# A nanobody at an acidic surface of FliR

The target is the flagellar biosynthetic protein FliR from Pseudomonadota, and the sequence used here may represent a single domain. Its binding site spans strands and loops, where glutamates lie beside nonpolar side chains.

Target sequence: MRWIVLLMMGLAFNGQANAEGMLEYKLTIKGGHFFPETVEVPAGVKFKLLITNQGPGPEEFESYELKKESVMGEGVTRPMVFAPLKPGTYPFFGEFHPETAKGRIIAK

Starting nanobody (VHH) sequence: QLQLVESGGGLVQAGGSLRLSCTASGSTSFMGWFRQGPGKEREFVAYITVIGGSAYYADSVKGRFTISRDNAKNTLYLQMNSLKSEDTAVYYCAAVALSPSPVKVWGKGTRVTVSS

The predicted pose of the binder on its target:
């Protein structure tokens, strides 16, 4: 006898809690572009980015205002933890493809 | 703390060649060259992995520039051939610090001027 699977119409969340209750957001670098370009986070809440560079070649996540930088070779994933942010827009970029590797974190 | 010392910049005529060197004071996973021309943002030129020796180049320099590394001397080289006026810039050696996080560390820069 087949079980009836209940489909729950769920909301797509930009972030998910990890095993320790911290919000976690995925950020992918591919061909010198960030996906997504905009990461929306709750203001006043600590969070983590998991950043993966799919290549080709190197890239980085860098933000002057957040004082963050991580250089990643092809295929590398780096976790990065952020202190709670005040509401606002926080740009980030990669210097290996400066014309395209741009994004922002929006805390609200 | 990781330190980088560049040398080899100078004045050269278009079509000429120049070789840049950069010695690192400690361990790194990547070394590379960036440059900043007059009135421009700093741009990537080339980098090489320490393990494996894989090299990557910006499109604007492919076929003209060669990056290499002497692992025993912890020294990075950039051989620049067929130089153009557009190659005029301050060239920065960069390396990735391994601790506490993988951030770029920069040299002071070495000026390359290509005259016609």
């Amino acid at each position: 006898m087949r079980w009836i699977v209940l489909l729950m119409m769920g909301l797509a969340f930009n972030g998910q809690a990890n095993a320790e209750g911290m919000l976690e957001y995925k950020l992918t670098i591919k061909g010198g572009h960030f996906f997504p370009e905009t990461v929306e986070v709750p203001a006043g809440v600590k969070f983590k980015l998991l950043i993966t560079n799919q290549g080709p070649g190197p890239e980085e996540f860098e933000s002057y205002e957040l004082k963050k930088e991580s250089v990643m070779g092809e295929g590398v994933t780096r976790p990065m933890v952020f202190a709670p942010l005040k509401p606002g827009t926080y740009p980030f970029f990669g210097e290996f493809h400066p014309e395209t590797a741009k994004g922002r974190i929006i805390a609200k | 703390q990781l330190q980088l010392v560049e040398s080899g910049g100078g004045l050269v005529q278009a079509g000429g060649s120049l070789r840049l060197s950069c010695t690192a004071s400690g361990s790194t996973s990547f070394m590379g060259w960036f440059r900043q021309g007059p009135g421009k943002e700093r741009e990537f030129v080339a980098y090489i992995t320490v393990i494996g020796g894989s090299a990557y180049y910006a499109d604007s320099v492919k076929g003209r520039f060669t990056i290499s590394r002497d692992n025993a001397k912890n020294t990075l080289y950039l051989q620049m051939n067929s130089l153009k006026s557009e190659d005029t810039a301050v060239y920065y050696c960069a390396a990735v610090a391994l601790s506490p996080s993988p951030v770029k560390v920069w040299g002071k820069g070495t000026r390359v001027t290509v005259s016609s």

All structures and binding effects here are computed rather than measured, and they may be mistaken. Numbering is sequential along each chain and follows no antibody scheme.

The target's strands contribute Glu60, Glu62, Glu69, Ser70, Val71 and Arg78 to the site, and its loops contribute Gly57, Pro58, Gly73, Glu74, Glu95 and Phe96. Every mutation is in the binder. Each mutant is made from and compared with the template, meaning the best design so far, which at first is the starting nanobody.

## The binder's loops and framework face

The first mutant combines p.Phe30Asn and p.Ser101Lys. In the template, Phe30 rests on target Gly73, while Ser101 only grazes target Glu69. The double substitution greatly reduces predicted affinity for the target. No reliable bound arrangement emerges. Glycine leaves its backbone open to a broad ring, and asparagine may cover it poorly, but the effects of the two mutations cannot be separated.

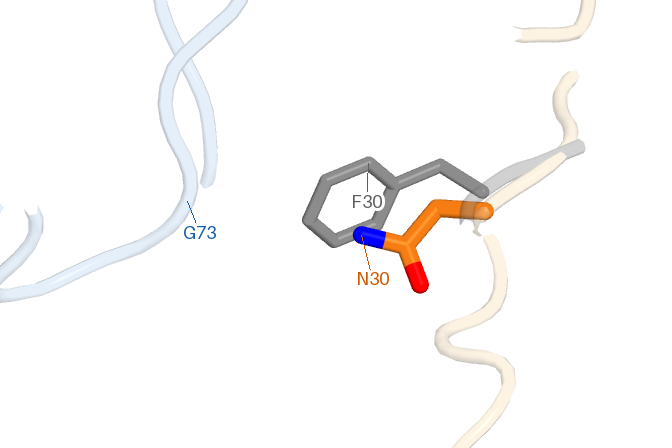
The p.Phe30Asn mutation is overlaid on the template's pose near target Gly73, with the old side chain gray, the new one orange and the target blue. Only one of the repeated predictions is pictured each time, with dashes for its possible hydrogen bonds; the text follows the consensus of the predictions, so the two can differ.

Next come p.Tyr56His and p.Lys104Gln. Tyr56 lies against target Gly57 and Pro58. Lys104 forms salt bridges with target Glu60, Glu62, Glu69 and Glu95, makes a backbone hydrogen bond to Glu69 and touches Val71. The takeaway is that predicted binding deteriorates sharply. The mutant cannot be placed with confidence. Glutamine can form hydrogen bonds but cannot offset the glutamates' negative charge, which probably accounts for part of the loss.

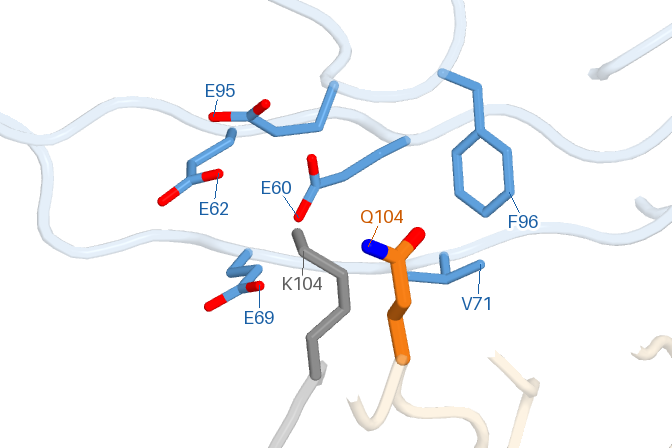
The p.Lys104Gln mutation is shown with target Glu60, Glu62, Glu69 and Glu95.

The pair p.Tyr47Asp and p.Pro102Leu alters separate patches. Tyr47 contacts target Pro58, while Pro102 sits against target Ser70 and Arg78 and shares a main-chain hydrogen bond with Val71. As a result of these mutations, computed affinity decreases steeply, and the binding geometry is uncertain. Aspartate brings negative charge toward an acidic site, and leucine releases proline's restraint on the backbone. Either could be costly.

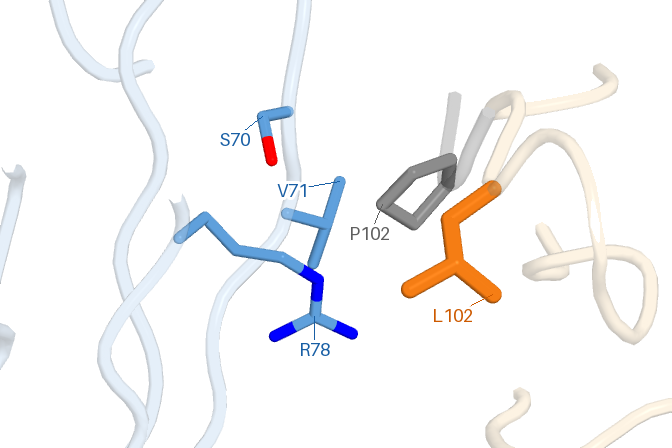
The p.Pro102Leu mutation is overlaid on the template's pose beside target Ser70, Val71 and Arg78.

## The target strand from Glu69 to Val71

The mutations p.Val96Leu and p.Val103Arg replace valines that touch target Val71 and Glu69, respectively. On this prediction, they would make binding weaker. Both side chains grow, and arginine might seem suited to a neighbouring glutamate, but there is no dependable pose from which to explain the loss.

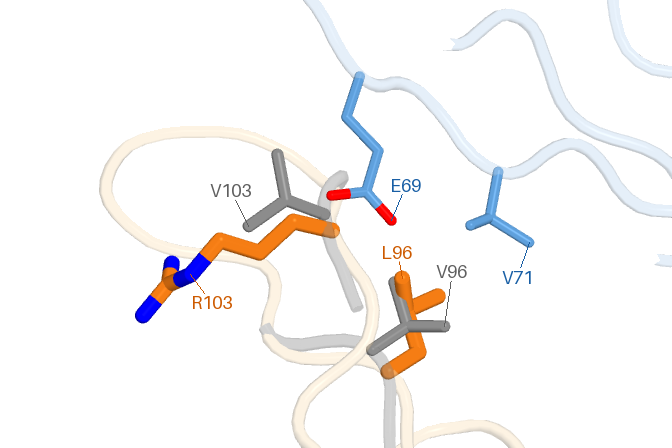
The p.Val96Leu and p.Val103Arg mutations appear with target Glu69 and Val71.

In p.Val103Thr, the valine against target Glu69 gives way to a polar residue of similar shape. Set against the template, this mutant roughly matches it in predicted binding, and it is not carried forward. Thr103 still touches Glu69, suggesting that this contact does not need a wholly nonpolar side chain.

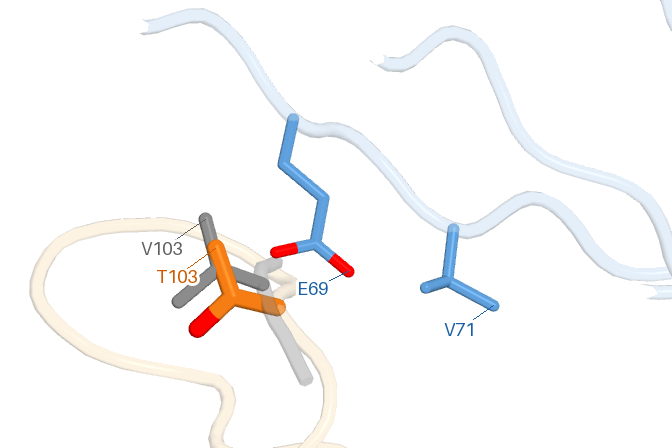
The p.Val103Thr mutation is shown beside target Glu69 and Val71.

The mutations p.Tyr56Asn and p.Pro102Val remove the ring over target Gly57 and Pro58 and the proline beside target Ser70, Val71 and Arg78. If both are applied, binding is expected to go far down. No convincing complex is obtained. Reduced aromatic packing and an altered loop conformation are both plausible causes.

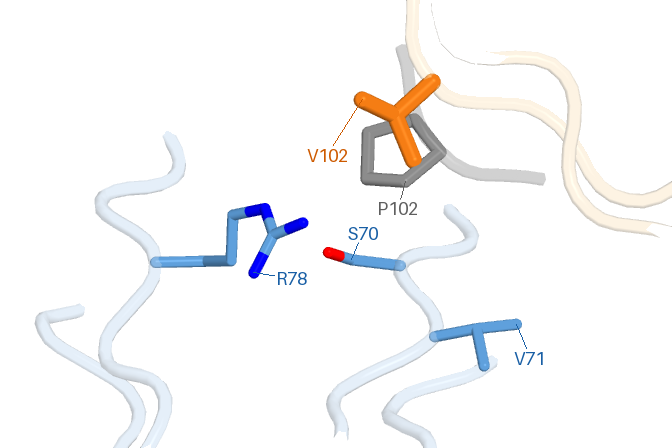
The p.Pro102Val mutation is superimposed on the template's pose near target Ser70, Val71 and Arg78.

Another mutant pairs p.Pro102Trp with p.Val103Lys, changing that same proline and the valine against target Glu69. The double substitution enhances predicted affinity, and this mutant becomes the template. Trp102 keeps the main-chain hydrogen bond to target Val71 and lies against Arg78, while Lys103 touches Glu69 without a salt bridge. An indole ring is a good partner for arginine, and lysine complements an acidic neighbourhood, so either or both may supply the gain.

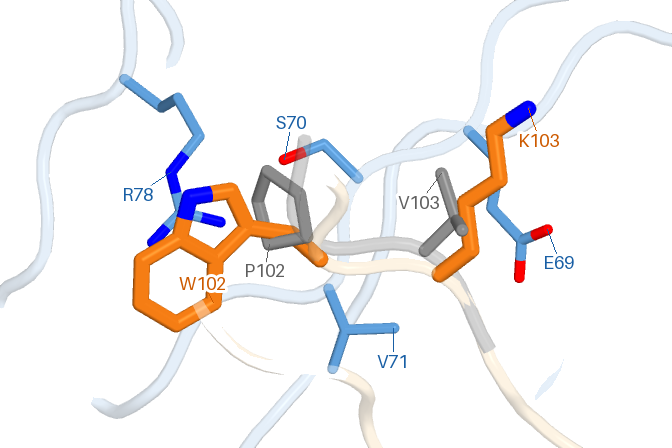
The p.Pro102Trp and p.Val103Lys mutations appear with target Glu69, Ser70, Val71 and Arg78.

## Binder position 47 and the target's glutamate cluster

The mutations p.Tyr47Thr and p.Val96Met change residues that meet target Pro58 and Val71, respectively. The takeaway is that modelled binding holds about steady, so the template is retained. Both replacements keep those partners. Binder Phe30 now reaches target Phe96 and binder Trp102 reaches Ser70, but Lys104 loses its backbone hydrogen bond to target Glu69. These changes may offset one another.

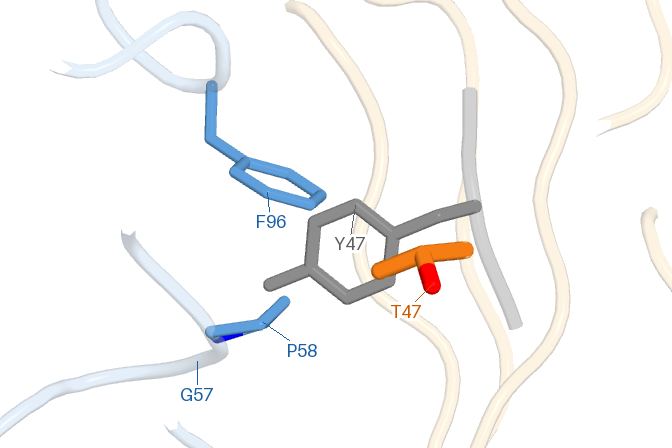
The p.Tyr47Thr mutation is shown with target Gly57, Pro58 and Phe96.

With p.Ser101Asn and p.Lys104Asn, asparagines replace the serine that brushes target Glu69 and the lysine that bridges the glutamate cluster. As a result, predicted affinity decreases greatly, and no pose can be trusted. Since the serine makes so little contact, the missing positive charge is the likelier cause.

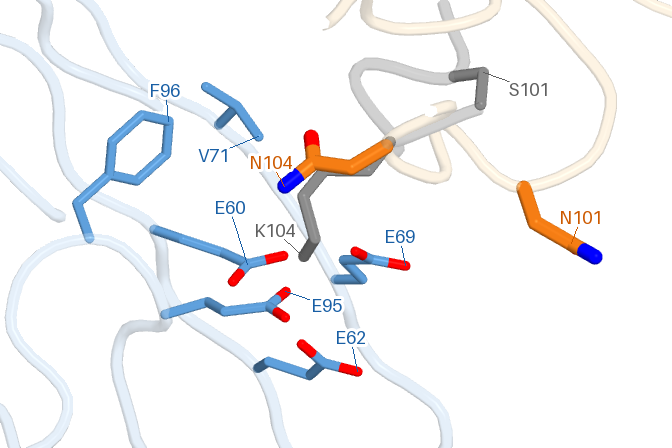
The p.Ser101Asn and p.Lys104Asn mutations appear with target Glu60, Glu62, Glu69 and Glu95.

The single mutation p.Tyr47Trp enlarges the aromatic side chain on target Pro58. On this prediction, it would make binding stronger, and it joins the template. Trp47 touches both Pro58 and Phe96 of the target, and binder Trp102 gains contact with Ser70. The larger ring system probably helps by spanning nonpolar surfaces on separate target loops.

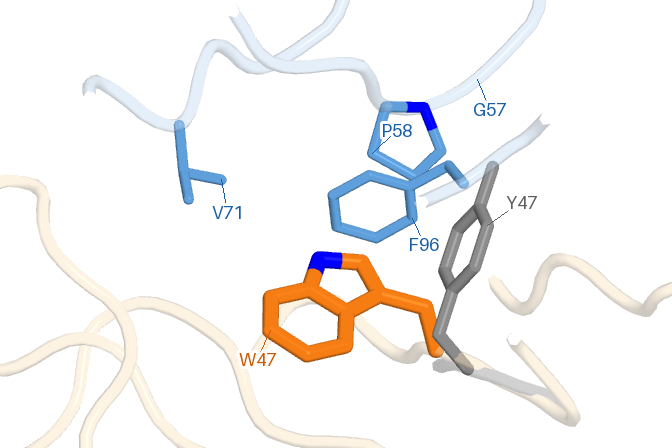
The p.Tyr47Trp mutation is shown with target Gly57, Pro58, Val71 and Phe96.

## The target loop at Gly57 and Pro58

In p.Tyr56Gln, a flexible amide replaces the ring covering target Gly57 and Pro58. Set against the template, this mutant underperforms it in predicted binding. Gln56 forms a hydrogen bond to the backbone of Gly57 but gives up the packing. A polar contact that competes with water apparently does not repay the loss of a ring against proline.

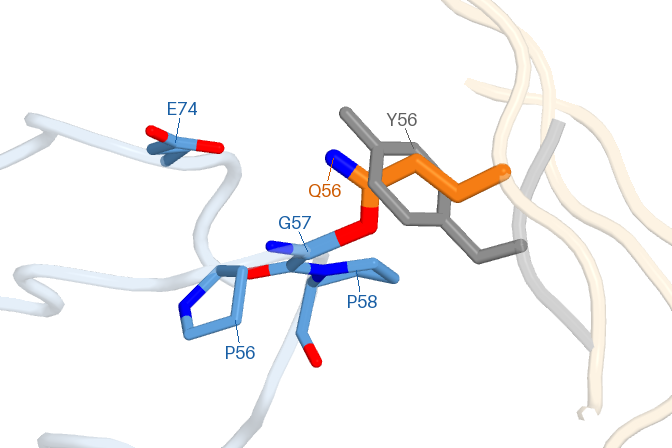
The p.Tyr56Gln mutation appears beside target Pro56, Gly57, Pro58 and Glu74.

The pair p.Tyr56Thr and p.Lys103Tyr changes the same ring and the lysine against target Glu69. If it is applied, binding is predicted to go down. Thr56 keeps contact with target Pro58 but not Gly57, and Tyr103 still touches Glu69. Poorer coverage of the loop, the lost positive charge or both may be responsible.

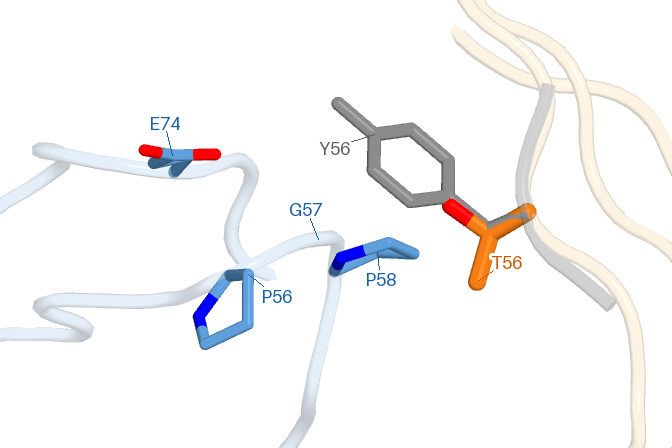
The p.Tyr56Thr mutation is shown near target Pro56, Gly57, Pro58 and Glu74.

With p.Tyr56Ser, the side chain over target Gly57 and Pro58 keeps a hydroxyl but loses its ring. The substitution reduces computed affinity for the target. Ser56 makes no persistent contact, supporting the inference that tyrosine's reach and flat surface matter here.

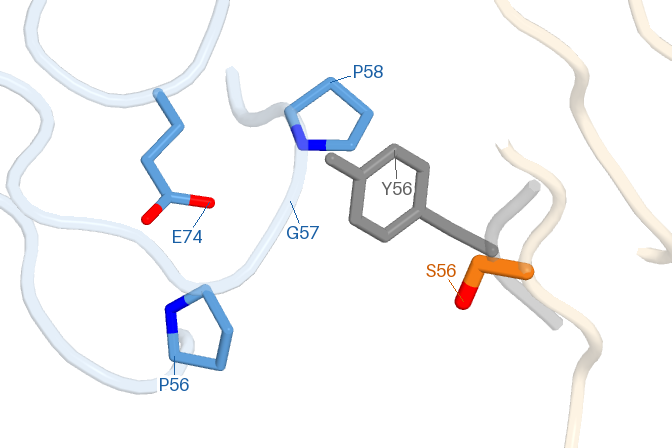
The p.Tyr56Ser mutation appears with target Pro56, Gly57, Pro58 and Glu74.

## Target Val71 and its acidic surroundings

The mutations p.Trp102Ala and p.Lys104Pro remove the indole against target Ser70 and Arg78 and the lysine among the glutamates. Both original residues also make backbone hydrogen bonds, to target Val71 and Glu69 respectively. The takeaway is that predicted binding deteriorates severely. The model settles on no credible pose, plausibly because packing, charge pairing and backbone geometry are disturbed together.

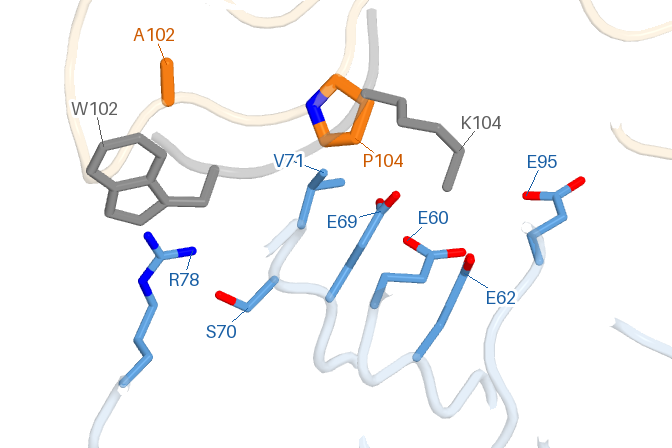
The p.Trp102Ala and p.Lys104Pro mutations are overlaid on the template's pose near target Ser70, Val71, Arg78 and the glutamate cluster.

In p.Phe30Met, a flexible nonpolar chain replaces the ring on target Gly73. As a result, predicted affinity increases, and the mutant becomes the template. Met30 lies against target Val71 instead. Methionine can bend around a branched side chain, which may give a better fit than the rigid ring finds on glycine.

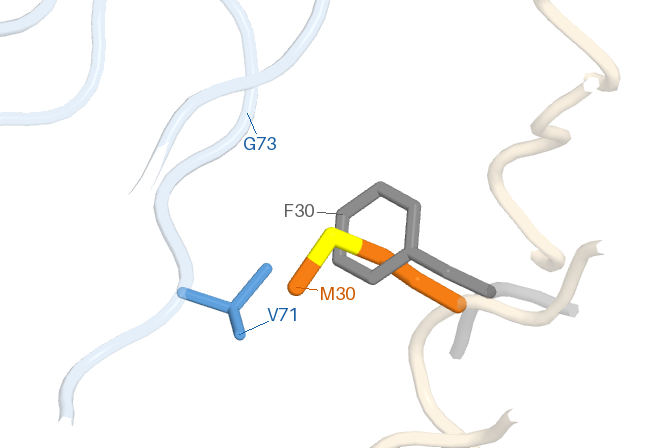
The p.Phe30Met mutation is shown with target Val71 and Gly73.

Taken alone, p.Lys104Pro replaces the residue that pairs with the target's glutamates, bonds through its backbone to Glu69 and touches Val71. On this prediction, it would make binding far weaker. The binder has no well-defined placement even with Trp102 present. Proline lacks both the charge and a backbone amide hydrogen, so electrostatics and main-chain bonding may both suffer.

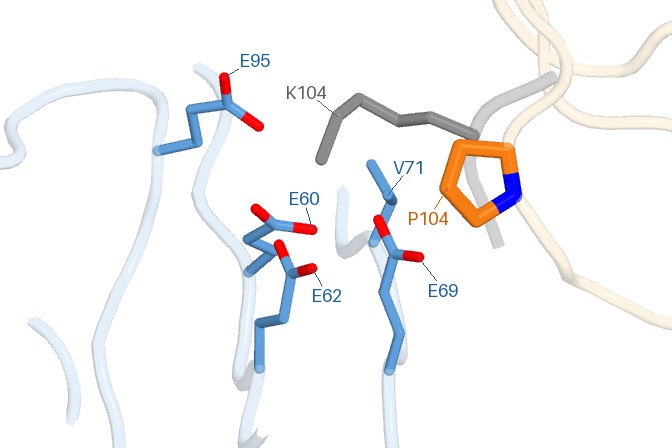
The p.Lys104Pro mutation is superimposed on the template's pose among target Glu60, Glu62, Glu69, Val71 and Glu95.

The pair p.Met30Trp and p.Trp47Tyr changes the methionine on target Val71 and the tryptophan across target Pro58 and Phe96. Set against the template, this mutant falls far short in predicted binding. Trp30 touches Val71 and Phe96, Tyr47 reaches only Pro58, and binder Val96 loses contact with Val71. Restoring tyrosine probably surrenders the earlier gain, and the bulky Trp30 may also crowd Val96 away from the target.

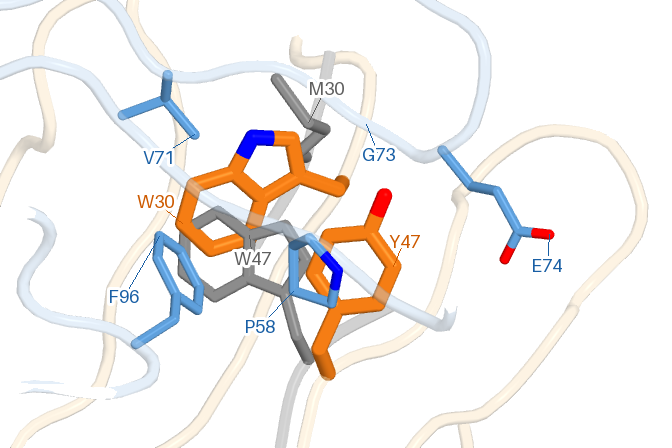
The p.Met30Trp and p.Trp47Tyr mutations appear with target Pro58, Val71, Gly73 and Phe96.

The mutation p.Lys104Arg keeps a positive charge at the glutamate cluster but changes its shape. If it is applied, binding is expected to go down. Arg104 preserves the salt bridges, the backbone hydrogen bond and the contact with target Val71. It also presses against target Glu95, which binder Trp106 no longer touches. The broader guanidinium group may therefore fit at its neighbour's expense.

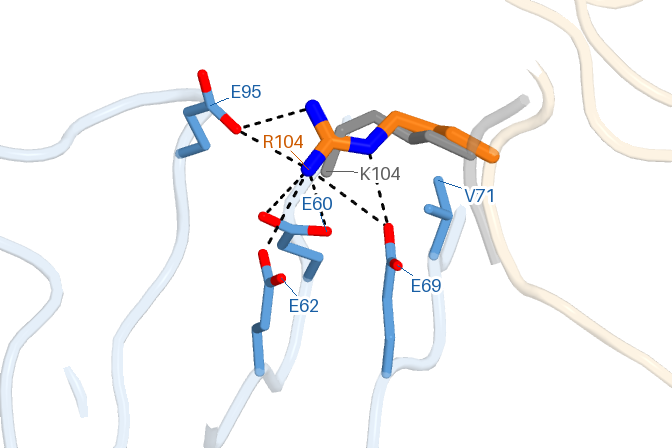
The p.Lys104Arg mutation is shown among target Glu60, Glu62, Glu69, Val71 and Glu95.

The mutations p.Tyr56Arg and p.Lys104Ser move a positive charge between positions. In this template, Tyr56 covers target Gly57 and Pro58 and forms a hydrogen bond with Glu74, while Lys104 pairs with the glutamate cluster. The double substitution greatly reduces predicted affinity and leaves the bound orientation unresolved. Net charge is unchanged, which suggests that the location of the charge matters, although losing tyrosine probably contributes too.

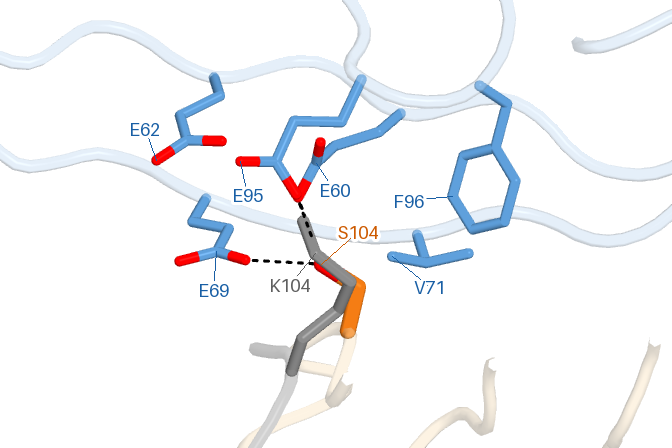
The p.Lys104Ser mutation appears with target Glu60, Glu62, Glu69 and Glu95.

## The interface as a whole

The best design in the series carries p.Phe30Met, p.Tyr47Trp, p.Pro102Trp and p.Val103Lys. Its predicted binding is far better than that of the starting nanobody, and its interface is modelled with confidence.

Final sequence: QLQLVESGGGLVQAGGSLRLSCTASGSTSMMGWFRQGPGKEREFVAWITVIGGSAYYADSVKGRFTISRDNAKNTLYLQMNSLKSEDTAVYYCAAVALSPSWKKVWGKGTRVTVSS

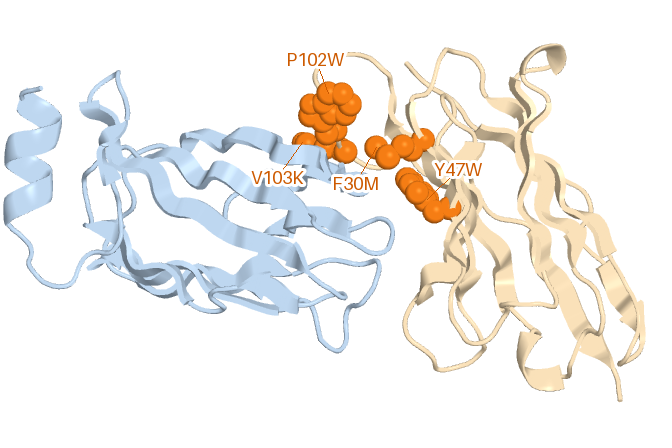
The final complex is shown with the target pale blue, the binder pale orange and the side chains that differ from the start as orange spheres.

The predictions favor lysine at binder position 104, set among target Glu60, Glu62, Glu69 and Glu95. Every mutant lacking a positive charge there fares far worse, although most also carry a second mutation, and even arginine falls short. Nearby, they favor Trp102 and Lys103 as a pair, with the indole against target Ser70 and Arg78 and the main chain bonded to Val71. Position 103 also tolerates threonine in place of valine.

Around this charged centre, the predictions favor well-fitted nonpolar surfaces: flexible Met30 alongside Val96 on target Val71, broad Trp47 across target Pro58 and Phe96, and aromatic Tyr56 over target Gly57 and Pro58. Binder Phe34, Phe44 and Trp106 cover the target's Glu95–Phe96 loop, and binder Arg42 forms a salt bridge with Glu95, though no mutant tests these residues.

The changes to avoid, on these predictions, are replacing Lys104 and trading the ring at position 56 for a smaller polar side chain. Asparagine or tryptophan at 30, aspartate at 47 and aliphatic replacements at 102 are also suspect, but the evidence against them comes only from double mutants.